Engineer: The site on our target, the protein ArsC, features a loop isoleucine with a proline on one side and a phenylalanine on the other.

The target sequence is: MSTATKPSVLFVCVHNAGRSQMAAAYTHHLSGGAVEVLSAGSAPADQVNPSAVEAMAEEGIDIIAETPKILTTDAVQSSDVVITMGCGDTCPIFPGKRYEDWELEDPAGKGVDSVRPIRDDIKQRVLTLLDELGVTPVSA

The starting minibinder is: GEDEEEQFLVIILMINKIRSKEQLERYYEKHKEIYTEEEREIFLKFLENFSWNRVVEMFKKRGLEKYLKNQ

Backbone model:
């Protein structure tokens, strides 16, 4: 029997304003809170990308109050899975920890029309991740 | 074992998009304090005998050579 502790996932991109914010929000929302989720950036922006906020709002998910934050060693070490989405800076690697790299287009400086396909790709990857973690997605 | 050491190095090179000895040296200097003495020895031995051909072989062995194509 698997342990009763919830799995934890860290999403990392450069700015923590688009890709990692959308991935974290989808993972939290679709798991019904059954996954502990963090996101961070190697060079955080001042605010979440407004086009990402708009794109996620179309899905009924609100990320406007999120604040981009710097990647820390503690966040990496405390997470079961670390998913990189184009860090741009070095990510500390611990032996035996699970790492995945998601090759995703950078939404920075793009309008919502360009962000929507990136959002949709992230949603599908999150659904696959939840399946791998044994977490049944909640449906709307 | 040697395969586990290679896996550790491959993940570092792949995730951090390291393409040169100099880039790996910068990674090591930035992060060395998080590693055990044994892990640091793995790094230093790999750096001492650094060869891009060895990196390519390590990636090919694992079916990961596509991650090296971003010249």

Analyst: That is the target's Ile93. The binder meets its loop and the neighbouring strands mainly with helices 1 and 2. All the structures and effects we discuss are computed from models of the interface, not measured.

Engineer: Could K45R in the binder weaken the interaction with the target?

Analyst: Unlikely; predicted binding stays similar. Lys45, in binder helix 3, has no lasting contact with the target, and neither does arginine, which keeps the positive charge. The starting design remains the running best.

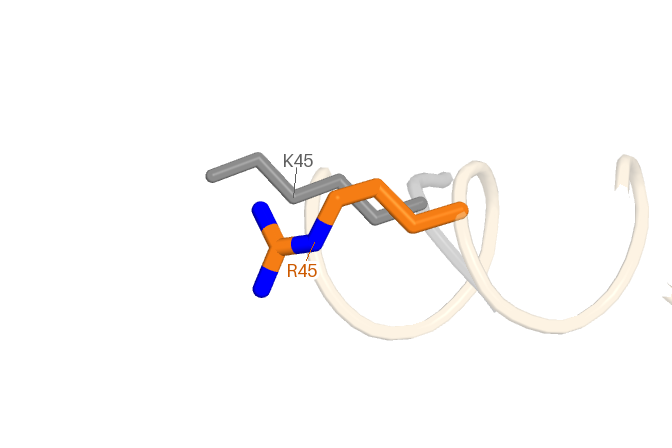
K45R is shown with the old side chain gray and the new one orange, with no target residue (otherwise blue) near enough to draw. The close-ups each come from a single predicted structure, whose polar contacts are dashed; a bond that most other predictions lack is treated as absent in the text.

Engineer: Assuming the Y27N variant were built, would it beat the running best?

Analyst: Probably not; it is predicted to fall far short. Tyr27, in binder helix 2, hydrogen-bonds to the backbone of target Ile93. With asparagine, the complex cannot be modelled reliably. Asparagine can form hydrogen bonds too, but is presumably too short to reach this partner.

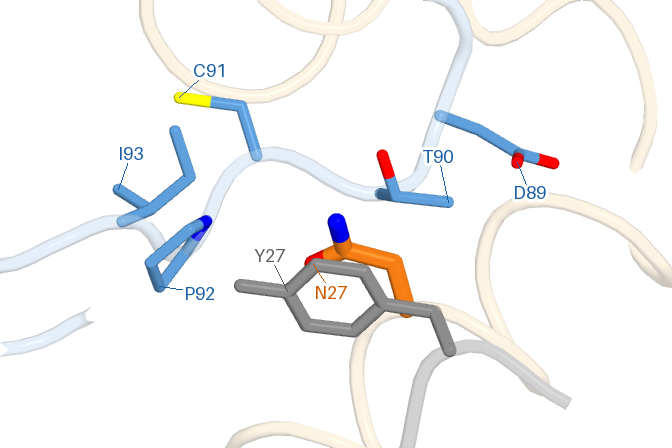
Y27N is shown beside the target loop from Asp89 to Ile93.

Engineer: After I34W, does the binder attach better than before?

Analyst: No, it is expected to attach much less well. Ile34, in binder helix 2, rests against target Pro92 and Phe94, while the tryptophan variant has no dependable placement. The large indole may be more than that space can hold.

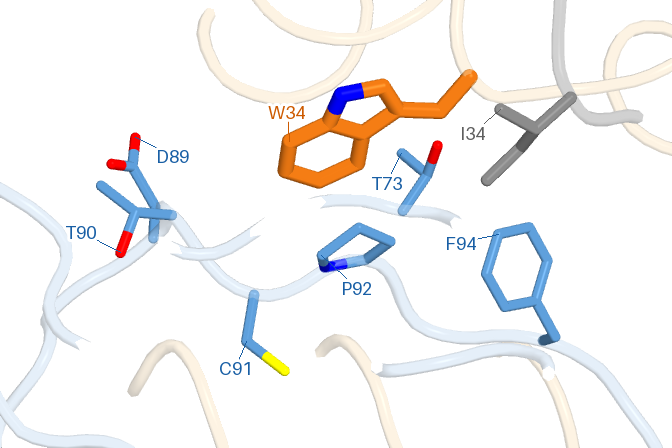
I34W is shown with target residues including Thr73, Pro92 and Phe94.

Engineer: Is binding lost with N16M?

Analyst: Yes, predicted binding declines. Asn16, in binder helix 1, touches target Cys91 and hydrogen-bonds to its backbone. The variant's position is uncertain, but methionine lacks the amide that suits exposed backbone, which may account for the decline.

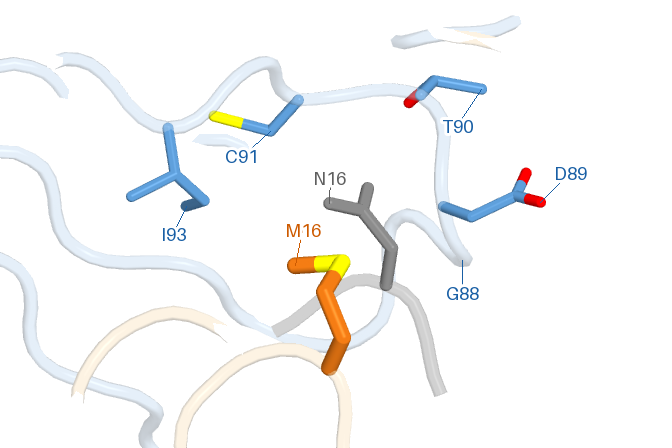
N16M is shown with target Gly88, Asp89, Thr90, Cys91 and Ile93.

Engineer: What verdict would you give F8Y?

Analyst: Unfavourable; modelled binding goes down sharply. Phe8, in binder helix 1, lies against target Ile93 and Pro95. Tyrosine yields no trustworthy arrangement. Its added hydroxyl may crowd that nonpolar patch or be buried without a partner.

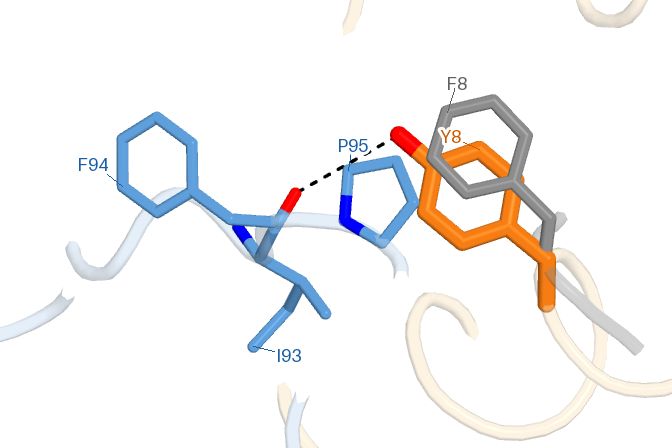
F8Y is shown with target Ile93, Phe94 and Pro95.

Engineer: Predict the direction in which Y35E shifts affinity.

Analyst: Downward; predicted affinity drops a long way. Tyr35, in the binder loop after helix 2, both contacts target Ile93 and hydrogen-bonds to its backbone. Glutamate leaves the docking unresolved. It replaces a long aromatic side chain with a shorter, charged one that probably does neither job.

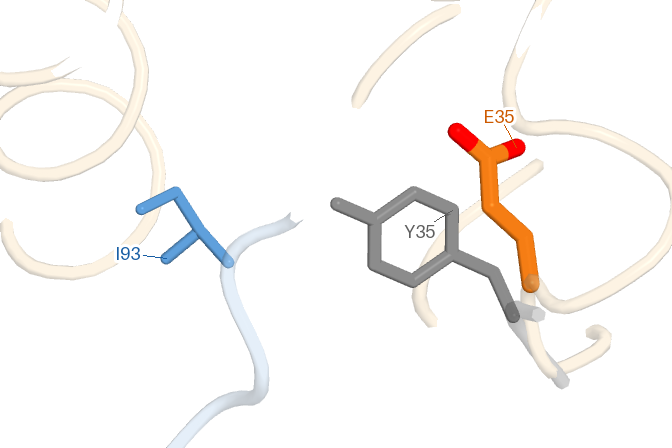
Y35E is laid onto the earlier design's pose beside target Ile93.

Engineer: Could I11P weaken the interaction?

Analyst: Unlikely; it is predicted to strengthen it, and this variant becomes the running best. Ile11, in binder helix 1, leans on target Ile93 and Tyr99, whereas proline only grazes Ile93. Binder Lys17 gains a salt bridge to target Glu103, and binder His31 a hydrogen bond to the backbone of target Thr90, while binder Glu39 leaves target Pro95. Proline usually disrupts helices, but here a compact residue may let the binder settle more favourably.

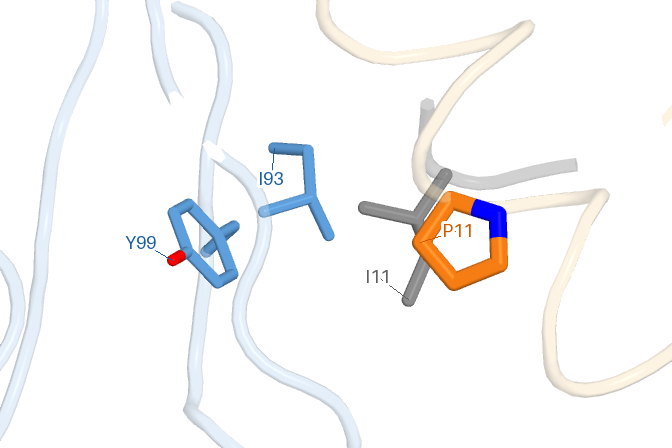
I11P is shown with target Ile93 and Tyr99.

Engineer: If I12M were built on top of I11P, would it beat the running best?

Analyst: Probably not; the prediction puts it far behind. Both side chains contact target Ile93 from binder helix 1. Binder Phe8, Pro11 and Ile15 gain packing, but binder Arg26 loses a salt bridge to target Asp89, and binder His31 its hydrogen bond to target Thr90. The longer methionine may shift the binder at the expense of those polar contacts.

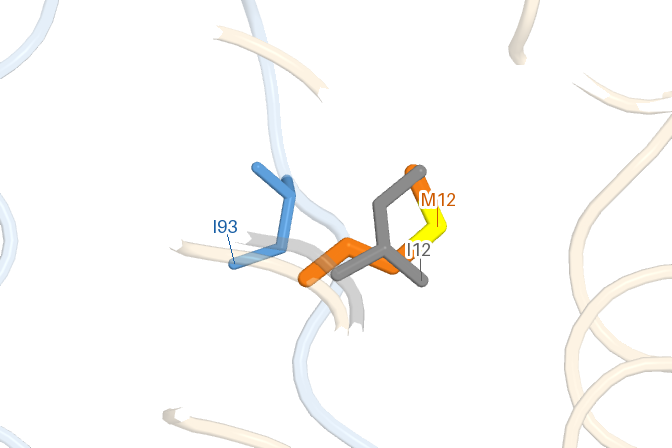
I12M is shown next to target Ile93.

Engineer: Say whether the binder attaches better after I34V.

Analyst: No, modelled attachment is far poorer. The binder's isoleucine meets target Pro92 and Phe94, and with valine, just one carbon smaller, no clear binding mode emerges. Since tryptophan also fares badly, this helix 2 position seems to need a close match in size and shape.

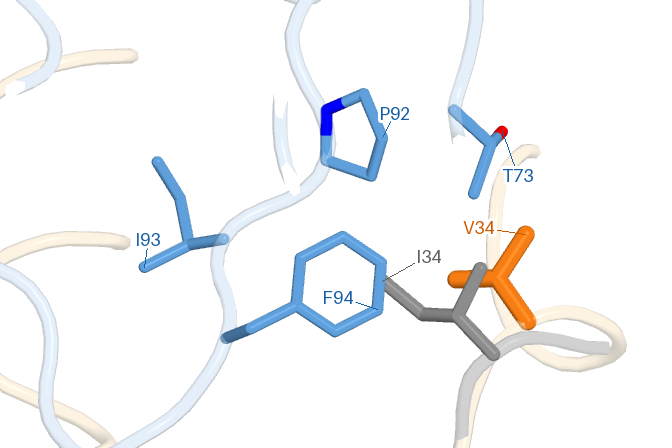
I34V is shown with target Thr73, Pro92, Ile93 and Phe94.

Engineer: Is binding lost with K66H?

Analyst: No, the prediction shows a gain, so the running best now carries I11P+K66H. Neither lysine nor histidine keeps contact with the target from this position in binder helix 5. Binder Tyr35 picks up packing against target Pro95, but the contacts do not explain how the replacement helps.

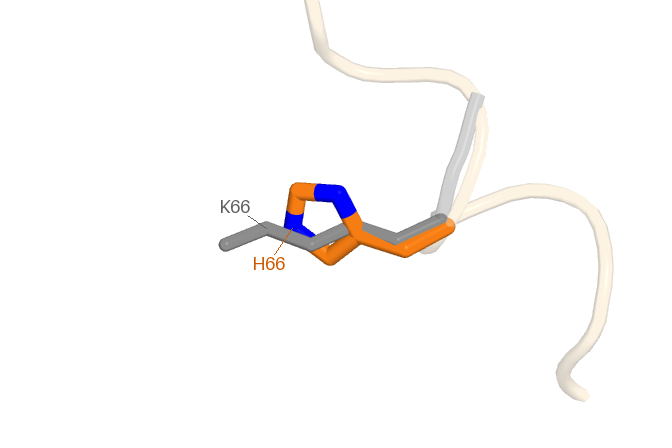
K66H is shown with no target residue close enough to draw.

Engineer: What is your verdict on N16Y?

Analyst: Unfavourable; computed binding falls steeply. In the running best, binder Asn16 nestles against target Gly88, Asp89 and Cys91 and hydrogen-bonds to the backbone of Thr90 and Cys91. The tyrosine variant cannot be placed with confidence. Together with the methionine step, this suggests that the target loop prefers a small amide to a bulkier group.

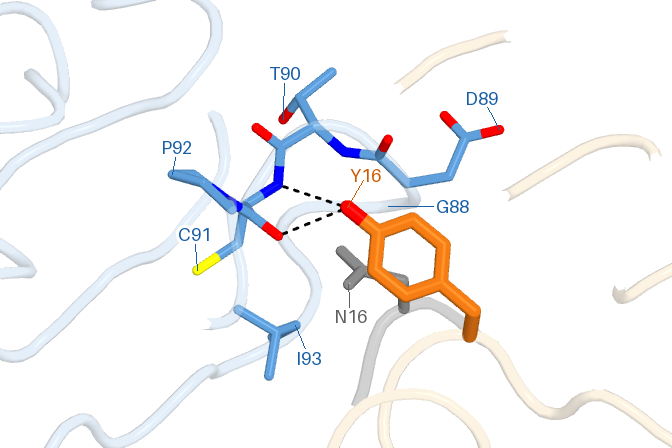
N16Y is shown beside the target loop from Gly88 to Ile93.

Engineer: Which way does K30A shift affinity?

Analyst: Neither way; predicted affinity is about unchanged, and the running best keeps its lysine. Lys30, in binder helix 2, forms a salt bridge with target Asp89, whereas alanine makes no stable contact. The bridge apparently adds little, as is common when water competes for the charges.

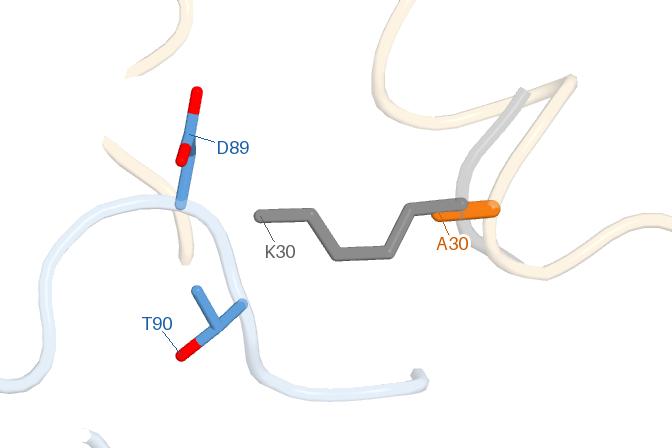
K30A is shown with target Asp89 and Thr90.

Engineer: Could I15R weaken the interaction?

Analyst: Yes, it is expected to weaken it greatly. Ile15, in binder helix 1, fits between target Ile93 and the target strand residues Thr84, Tyr99, Glu100 and Asp101. Arginine gives no reliable complex. Despite the nearby acids, the spot probably calls for compact nonpolar packing that a long, charged side chain cannot supply.

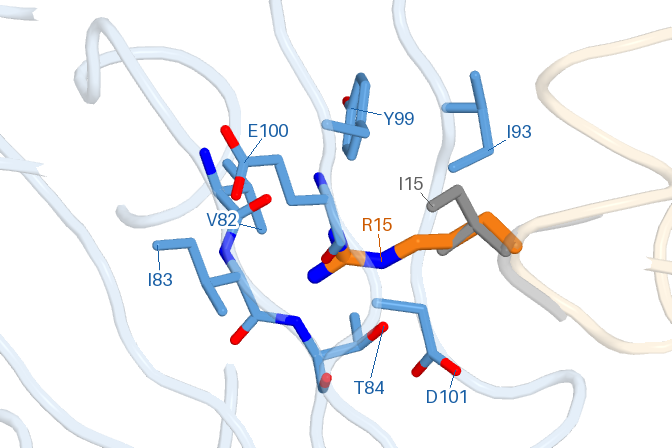
I15R is laid onto the earlier design's pose, with target residues including Thr84, Ile93, Tyr99, Glu100 and Asp101.

Engineer: Assuming P11L were built, would it outdo the running best?

Analyst: Probably not; its computed binding is much weaker. Where the binder's proline only brushes target Ile93, leucine presses against Ile93 and Tyr99. Binder Ile15 trades target Glu100 for Cys91, and binder Glu39 returns to target Pro95. Binder Lys17 loses its bridge to target Glu103, and binder His31 its hydrogen bond to target Thr90. This resembles the isoleucine arrangement, suggesting that bulk here obstructs better contacts elsewhere.

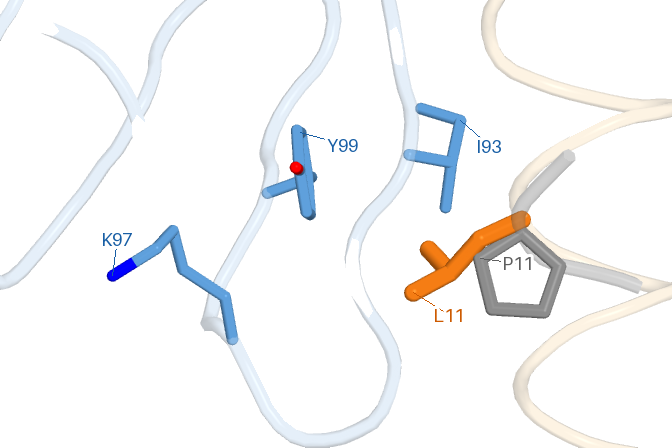
P11L is shown with target Ile93, Lys97 and Tyr99.

Engineer: Does the binder attach better after I12T?

Analyst: No, it is predicted to attach far less well. Binder Ile12 sits against target Ile93, and with threonine the bound position is unclear. Threonine keeps the branching but is smaller and polar. Given the methionine result, both shape and nonpolar surface seem to matter here.

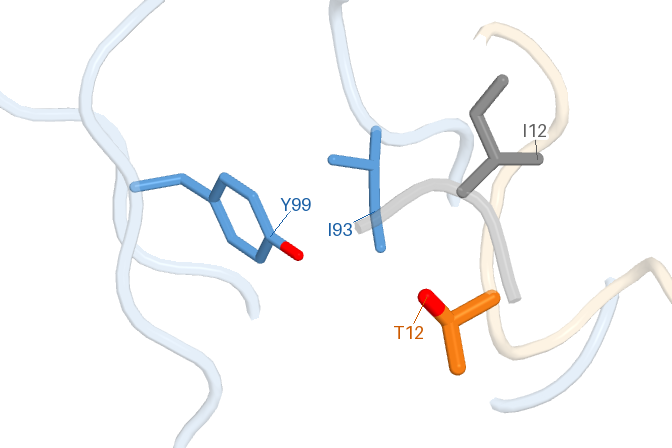
I12T is shown with target Ile93 and Tyr99.

Engineer: Does R26V cost any binding?

Analyst: No, predicted binding is roughly preserved, and the running best stays as it is. Arg26, in binder helix 2, makes a salt bridge with target Asp89, which valine scarcely reaches. Binder His31 also loses its hydrogen bond to target Thr90. The same contacts vanish with I12M, so their loss alone is unlikely to explain that step's large drop.

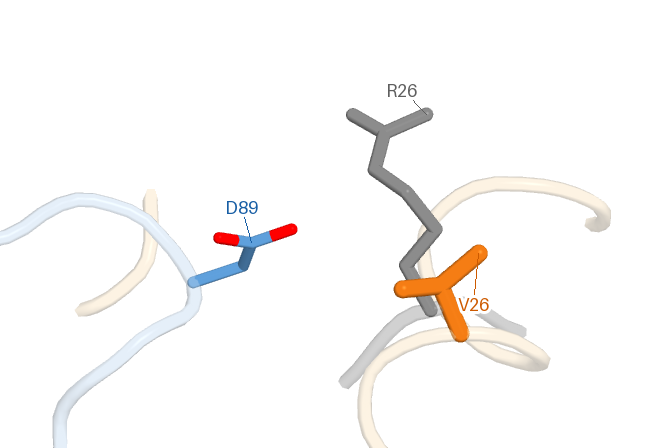
R26V is shown next to target Asp89.

Engineer: What verdict does Q23K get?

Analyst: Unfavourable; expected binding goes down a great deal. Gln23, in binder helix 2, only skims target Asp89, yet the lysine variant has no convincing bound arrangement. A positive charge near an aspartate looks attractive, and the contacts do not account for this result.

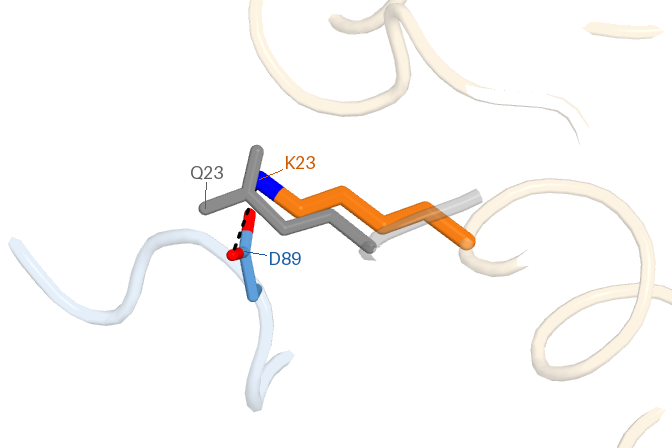
Q23K is shown next to target Asp89.

Engineer: Predict how Y27H shifts affinity.

Analyst: Downward; modelled affinity drops heavily. Binder Tyr27 now lies against target Asp89 while hydrogen-bonding to the backbone of target Ile93. Histidine leaves the complex poorly defined. It is aromatic and can donate a hydrogen bond, but like asparagine it probably lacks tyrosine's reach.

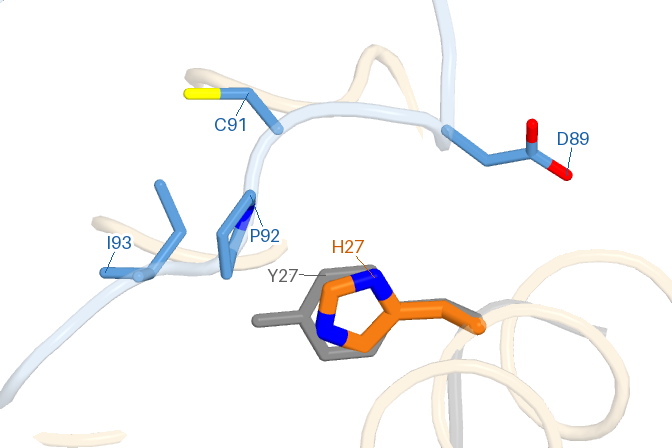
Y27H is laid onto the earlier design's pose, with target Asp89, Cys91, Pro92 and Ile93.

Engineer: Could H31Y weaken the interaction?

Analyst: Unlikely; the prediction is stronger binding, and the replacement joins the running best. His31, in binder helix 2, contacts target Thr90 and Pro92 and hydrogen-bonds to the Thr90 backbone. Tyrosine keeps all of that and also touches target Cys91. Binder Tyr27 gains contact with target Pro92, while binder Asn16 loses target Gly88. The larger ring plausibly covers the loop more fully without giving up the hydrogen bond.

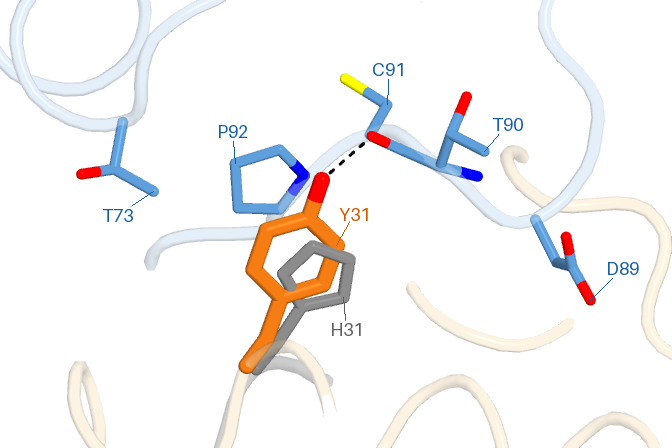
H31Y is shown with target Thr73, Asp89, Thr90, Cys91 and Pro92.

Engineer: Which design is best overall?

Analyst: The one carrying I11P+H31Y+K66H, which is predicted to bind far better than the start and has a confidently modelled interface.

Its sequence is: GEDEEEQFLVPILMINKIRSKEQLERYYEKYKEIYTEEEREIFLKFLENFSWNRVVEMFKKRGLEHYLKNQ

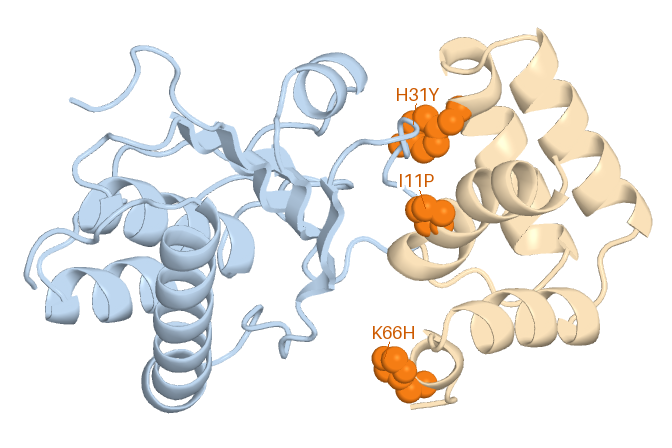
The whole final complex is shown with the target pale blue, the binder pale orange and the side chains of I11P+H31Y+K66H as orange spheres.

Engineer: What does this target want from a binder?

Analyst: The predictions favour closely fitted nonpolar side chains around target Ile93, combined with hydrogen bonds to the backbone of its loop. Binder Ile12 and Ile15 cover target Ile93, with Ile15 also reaching the strands, while binder Ile34 meets target Phe94 and binder Phe8 meets target Pro95. For the hydrogen bonds, they favour long tyrosines at binder positions 27, 31 and 35 and a small amide at 16, directed at the backbone of target Thr90, Cys91 and Ile93.

At binder position 11, proline is preferred to isoleucine or leucine, and it goes with binder Lys17 bridging to target Glu103 as well as Asp101. The salt bridges from binder Arg26 and Lys30 to target Asp89 each appear dispensable when removed singly. Histidine at binder position 66 and glutamine at 23 are both favoured over lysine, for reasons the contacts leave open.

The predictions argue against shortening the binder's Tyr27 or Tyr35, enlarging Asn16, reshaping Ile12 or Ile34, and adding polarity or charge at positions 8, 12 and 15. Even one extra hydroxyl or one missing carbon can carry a large predicted cost at this site.